Engineer: How does a nanobody hold a site where leucines lie between a helix and an exposed strand, with acidic side chains at the rim?

Analyst: It has to cover nonpolar surface while satisfying backbone groups and accommodating charge. The target is the oxalate/formate antiporter protein of Tetrahymena thermophila, possibly just one domain of it. All structures and binding effects here come from computation, not measurement.

Engineer: The target sequence is: MIQQIKKYNNLEEFKSSSLLSLQVLHIQMRKIGDEGASGLGSALANCINLSNLTLELSYNQIGAIGASGLGSALANCINLSNLTLDLGENQIGDEGASGLGSALANCINLSNLTLDLEQKQFICFGL

The starting nanobody, numbered sequentially rather than by an antibody scheme, is: QVKLEESGGGLVQAGGSLRLSCAASERLSSRTVMAWFRQAPGAEREFVAVIYGGSGFTYYADSVKGRFTISRDNAKVTVYLQMNNLKREDTAVYFCAVSLGRIISISESWYDYWGQGTQVTVSS

A model of the two together, with the target as the first chain:
């Protein structure tokens, strides 16, 4: 039996769902910032039966605090085996990347990890 | 074509230490993804550690966490693996790998270039 993928693109809708029932989850968000990332992390920490997670969070103005908080929340997902995390084009910086790496070290059952942490490089925007 | 050359392997007693090095044949962007994998006899190649120079991100397989440290020298595009408190189970051929893309992964399929490997043998 193939598990159903649950997809959310609205943070309040996700937070209101049956979080304990989620096993395969795909989240895509826009413009959530560090505060939204914190709220997302708090909800994800309650997804204790989650095995597969795809987070598409590019272009969300997430900083070091938000990125570290997401990583820490995922440590509560003890059954998580497959993580795809797109944090591209945010502002997590070296501090945020280090914090995320430390937090993900607590996700001890991962068999697959795919990360995008790249920030876009801007050259000569003012000319 | 990027060529990767590992060095630093050898025979060591359990509890000992080794430092592996991987040098690229040409300068690569500091933003490349560089990783170590290993293959024990009769086993599939498995992930050991990854480093991303763009942000300093590192990640380790659970079996080596706390004992192994990946690092890099951006000036020479050299990646290192410091291996402490070695165990018999660490015996393997260790491979350096590079991805020219931006994706950090523990899956070997994301890596474009591979070294020939260096043997690490942990005795007793």
């Amino acid at each position: 039996m193939i598990q159903q993928i649950k997809k959310y693109n609205n943070l309040e809708e996700f937070k209101s769902s049956s979080l304990l029932s989620l096993q395969v989850l795909h989240i895509q968000m826009r413009k959530i910032g560090d505060e939204g990332a914190s709220g997302l992390g708090s909800a994800l920490a309650n997804c204790i039966n989650l095995s597969n997670l795809t987070l598409e969070l590019s272009y969300n103005q997430i900083g070091a605090i938000g990125a570290s908080g997401l990583g820490s929340a995922l440590a509560n997902c003890i059954n998580l085996s497959n993580l795809t995390l797109d944090l591209g084009e945010n502002q997590i910086g070296d501090e945020g990347a280090s914090g995320l790496g430390s937090a993900l070290a607590n996700c001890i059952n991962l068999s697959n990890l795919t990360l995008d942490l790249e920030q876009k490089q801007f050259i000569c925007f003012g000319l | 074509q990027v060529k990767l050359e590992e060095s630093g392997g050898g025979l060591v007693q359990a509890g000992g230490s080794l430092r592996l090095s991987c040098a690229a044949s040409e300068r690569l962007s500091s933003r490349t993804v560089m990783a170590w994998f290993r293959q024990a006899p009769g086993a599939e190649r498995e992930f050991v550690a990854v480093i991303y120079g763009g942000s300093g991100f590192t990640y380790y397989a659970d079996s080596v966490k706390g004992r192994f440290t990946i690092s890099r020298d951006n000036a020479k595009v050299t990646v290192y693996l410091q291996m402490n408190n070695l165990k018999r189970e660490d015996t393997a051929v260790y491979f350096c790998a590079v991805s020219l893309g931006r994706i950090i992964s523990i899956s070997e399929s994301w890596y474009d270039y591979w070294g020939q490997g260096t043997q690490v043998t942990v005795s007793s």

Each mutant is compared with the template, the best design so far. Binder F57, in CDR2, rests against target A97, G101, L104, L115 and L117. What does F57W do?

Analyst: Predicted affinity decreases sharply, and no reliable binding arrangement emerges. The larger indole may not fit between helix and strand.

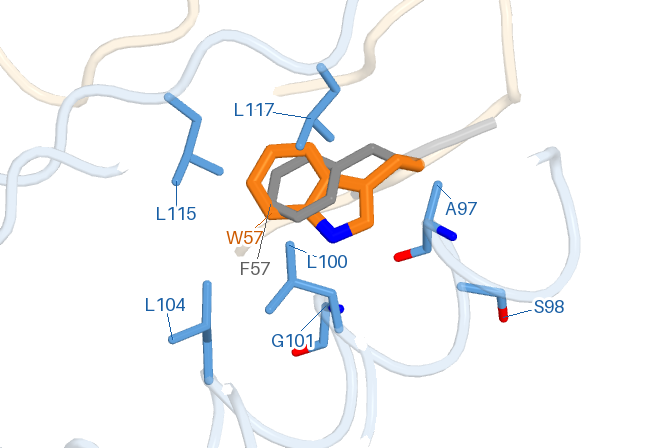
F57W overlaid on the template's pose near target A97, G101 and L115, with the old side chain gray, the new orange and target residues blue. The close-ups each come from a single predicted structure, whose polar contacts are dashed; the description keeps to bonds found in a majority of the models.

Engineer: And F57L, against that same patch?

Analyst: This mutant is predicted to bind far more weakly, with its placement uncertain. Leucine is also hydrophobic, so the patch probably needs the shape of the flat phenyl ring.

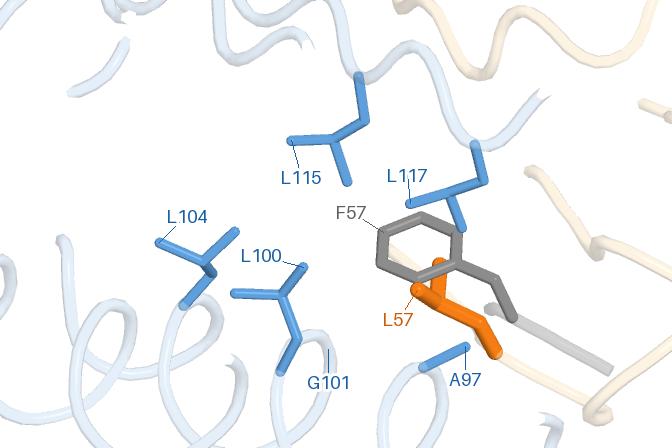
F57L beside target A97, G101, L104, L115 and L117.

Engineer: Binder Y52, in CDR2, hydrogen-bonds to target E118. R102, in CDR3, forms salt bridges with target E89 and D116 and also contacts E118. What about Y52H with R102I?

Analyst: The modelled interaction gets much weaker and yields no dependable pose. Both changes could disturb contacts with the acidic rim, but this mutant cannot separate them.

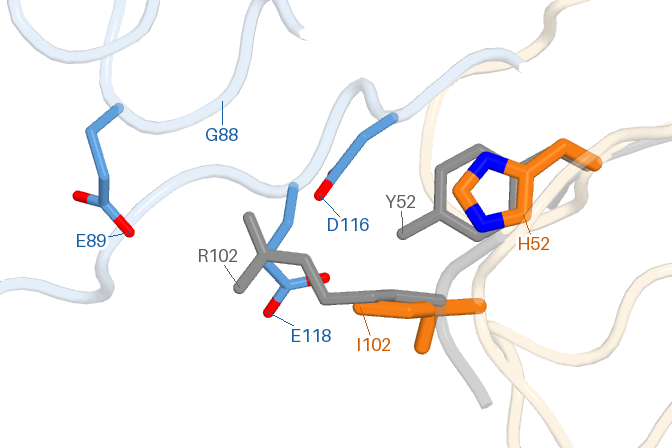
Y52H and R102I near target E89, D116 and E118.

Engineer: In CDR3, S105 hydrogen-bonds to the backbone of target L113, while S107 grazes target N112. How do S105A and S107N fare together?

Analyst: The pair is predicted to boost binding, and this mutant becomes the template. Binder A105 only brushes target L113 and T114, and N107 stays marginally in touch with N112. The serine's hydrogen bond appears dispensable, but the contacts don't explain the gain, and neither change can be credited alone.

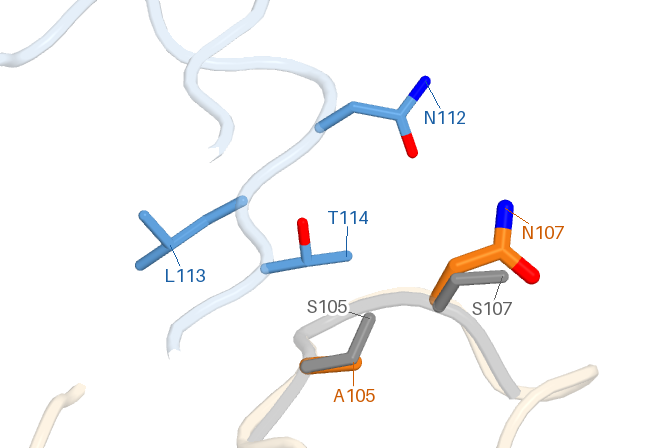
S105A and S107N beside target N112, L113 and T114.

Engineer: Binder R102 still pairs with target E89 and D116 and lies against E118. What happens with R102G?

Analyst: The predicted effect is negative. Glycine scarcely reaches target L115 and E118. Binder Y52 also loses its hydrogen bond to E118, although F57 picks up contact with target L104. This template seems to rely on its hold on the acidic rim.

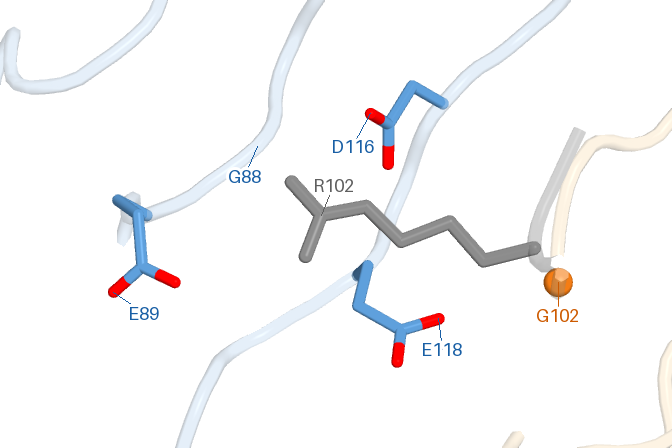
R102G near target E89, D116 and E118.

Engineer: Binder Y52 lies against target L117 and hydrogen-bonds to E118. What does Y52E give?

Analyst: It is predicted to diminish binding greatly, leaving the complex poorly defined. A carboxylate could repel target E118 and would cover L117 poorly.

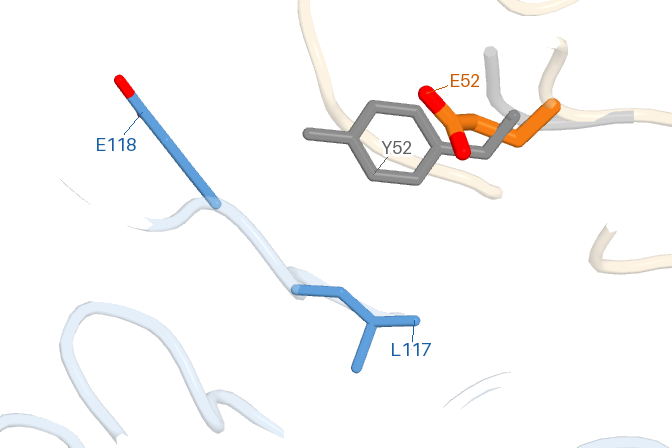
Y52E beside target L117 and E118.

Engineer: Binder I103, in CDR3, sits against target T114 and D116. What about I103Y?

Analyst: Predicted affinity decreases. Tyrosine keeps those partners and binder F57 gains contact with target L100, but binder R102 loses its salt bridge to target E89. The bulkier ring may nudge its neighbour out of place.

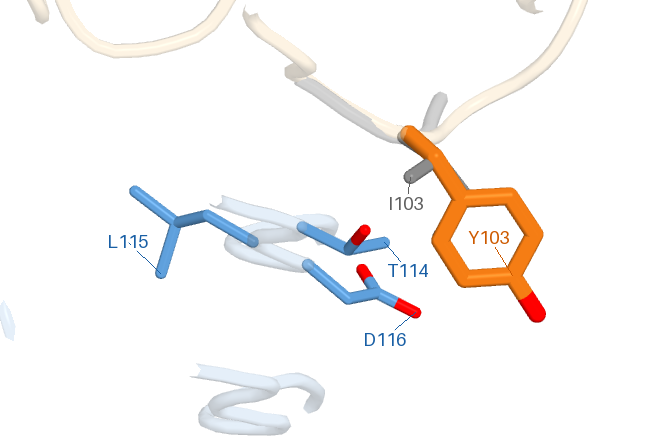
I103Y beside target T114, L115 and D116.

Engineer: In CDR2, S55 lightly touches target D94, A97, L117 and Q119, and F57 covers A97, G101, L115 and L117. What follows from S55D with F57A?

Analyst: Much weaker binding is predicted, with no trustworthy placement. Alanine would leave the hydrophobic patch uncovered, and aspartate could repel target D94. Their separate contributions are unknown.

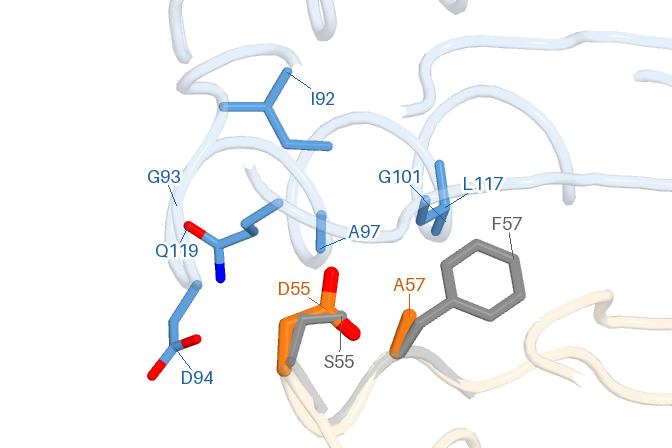
S55D and F57A overlaid on the template's pose near target D94, A97, L117 and Q119.

Engineer: Binder N107 just skims target N112. How does N107L fare?

Analyst: The predicted effect is strongly negative, and the pose becomes uncertain. So faint a contact doesn't explain that. Since serine and asparagine are both accommodated, the loop may need a polar residue here.

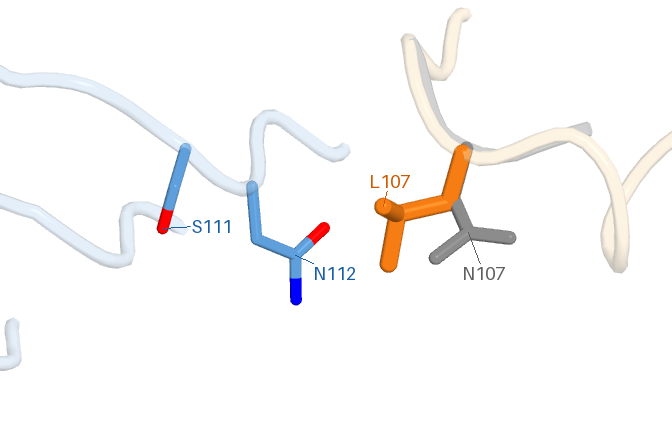
N107L near target S111 and N112.

Engineer: What about R102I alone, replacing the arginine that contacts target E89, D116 and E118?

Analyst: This mutant is predicted to bind far more weakly, without a convincing pose. Isoleucine gives up the salt bridges, as glycine does, but also puts a branched nonpolar group beside carboxylates. That may be why it costs more.

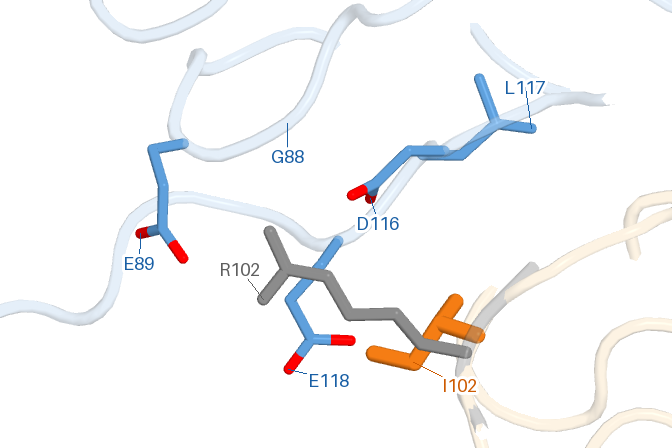
R102I overlaid on the template's pose near target E89, D116 and E118.

Engineer: Back at binder F57, over target A97, G101, L115 and L117, what does F57K do?

Analyst: Predicted affinity decreases steeply, and the nanobody has no well-defined position. Burying a charge among these nonpolar residues is probably costly, and lysine lacks the ring's shape.

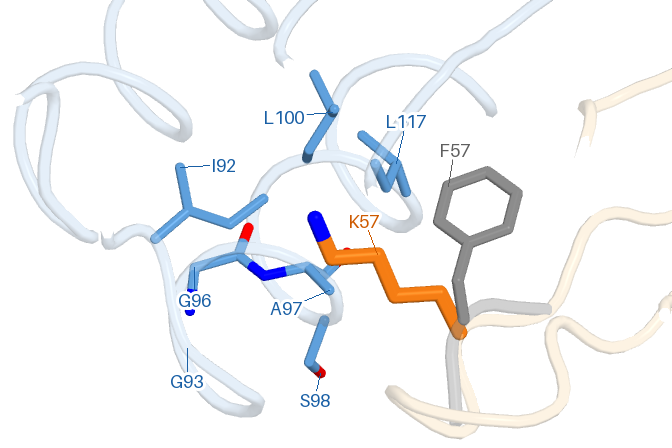
F57K near target A97, S98, L100 and L117.

Engineer: And Y52K, where the tyrosine meets target L117 and E118?

Analyst: The modelled interaction gets far weaker, with no credible arrangement. Lysine could in principle pair with E118, yet both charges fare badly at this position. That suggests the tyrosine's ring matters more than charge matching.

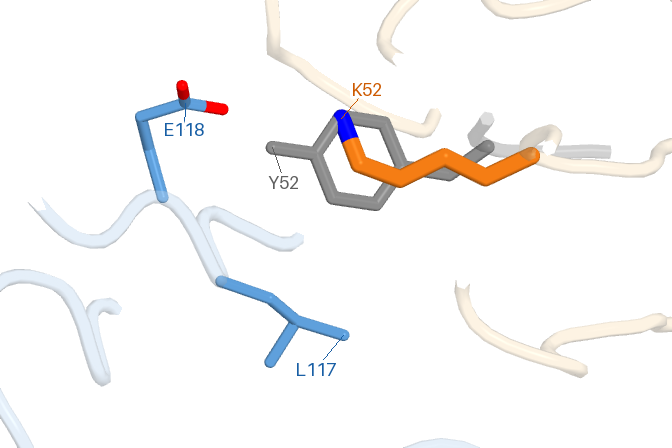
Y52K beside target L117 and E118.

Engineer: Binder G56, in CDR2, has no consistent contact with the target. What about G56P?

Analyst: The mutant is predicted to bind more tightly and becomes the template. Proline settles against target D94, and binder F57 gains contact with target L104. Proline restricts the backbone, so it may steady the loop that presents F57 while adding contact surface of its own.

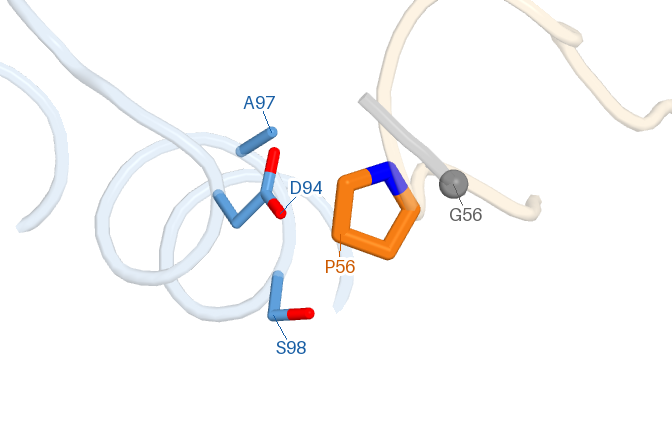
G56P beside target D94, A97 and S98.

Engineer: In this template, binder R102 keeps its salt bridges to target E89 and D116 and its contact with E118. What does R102G do here?

Analyst: Predicted affinity increases, so this change is carried forward. Glycine merely grazes target L115, and binder Y52 again loses its hydrogen bond to E118. Those contacts don't explain the gain. The template differs from the earlier R102G comparison only by G56P, so perhaps a steadier CDR2 makes the arginine unnecessary. A change's effect can reverse with its background.

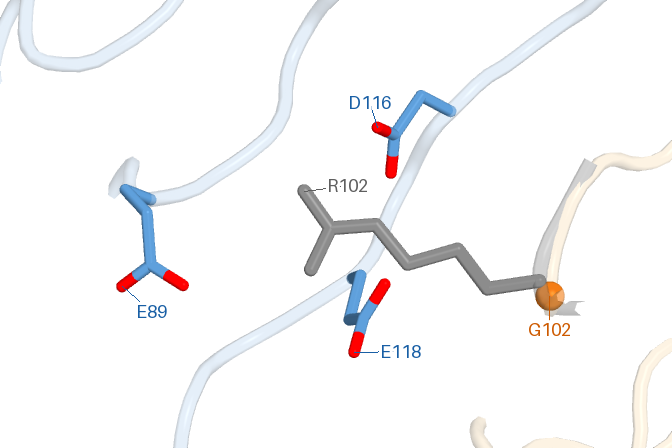
R102G near target E89, D116 and E118.

Engineer: The binder's own G101, in CDR3, makes no lasting target contact. What happens with G101R?

Analyst: The predicted effect is positive, and the change joins the template. The arginine has no persistent partner on the target either, so any explanation is speculative. It might restrict the loop or offer long-range attraction to the acidic rim.

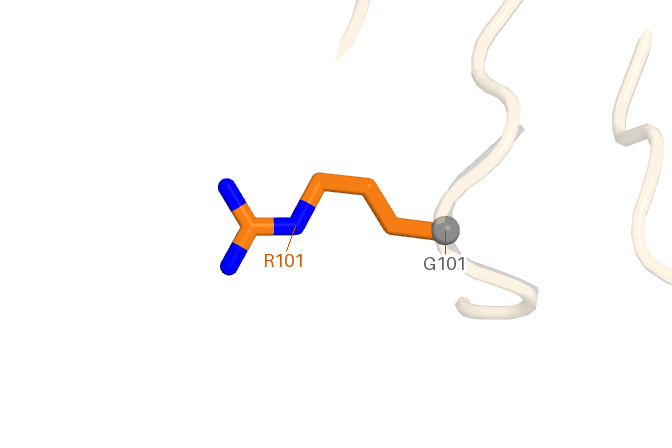
G101R on the binder, with no target residue close enough to be drawn.

Engineer: Which design comes out best overall?

Analyst: That last mutant, carrying G56P, G101R, R102G, S105A and S107N. It is predicted to bind far more tightly than the start, with a confidently modelled interface.

Its sequence is: QVKLEESGGGLVQAGGSLRLSCAASERLSSRTVMAWFRQAPGAEREFVAVIYGGSPFTYYADSVKGRFTISRDNAKVTVYLQMNNLKREDTAVYFCAVSLRGIIAINESWYDYWGQGTQVTVSS

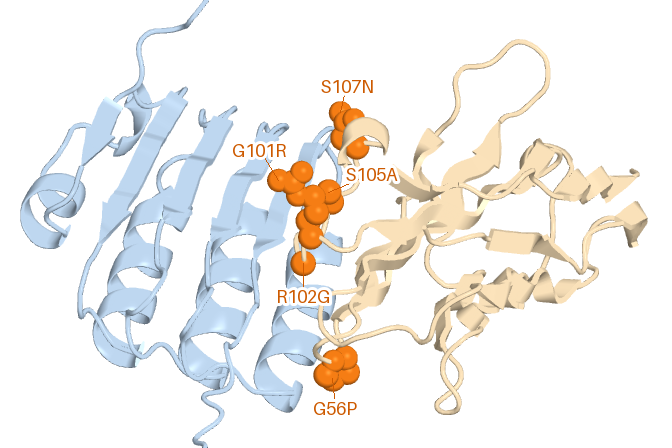
The whole final complex, with the target pale blue, the binder pale orange and side chains that differ from the start as orange spheres.

Engineer: What does this target want from a binder?

Analyst: The predictions favor phenylalanine at binder position 57, covering target A97, L100, G101, L104, L115 and L117. Around it, they favor tyrosine at 52 against target L117 and proline at 56 against D94, with its backbone hydrogen-bonded to target S98.

In CDR3, binder I104 and I106 pair their backbones with target L115 and L113 and add hydrophobic contact, while I103 and W110 rest on target T114. Binder Y59 covers target L104 and L113, R31 forms a salt bridge with target E118, and framework K65 hydrogen-bonds to the backbone of target A105. Of these, only I103 is varied, so the others' importance is inferred from their contacts.

Away from that core, the predictions favor alanine at binder position 105 together with asparagine at 107, arginine at 101, and glycine at 102 once P56 is present. They disfavor resizing or charging F57, either charge at 52, tyrosine at 103, and branched hydrophobic residues at 102 or 107. Overall, they favor a close nonpolar fit and backbone pairing over a salt bridge to every acidic residue.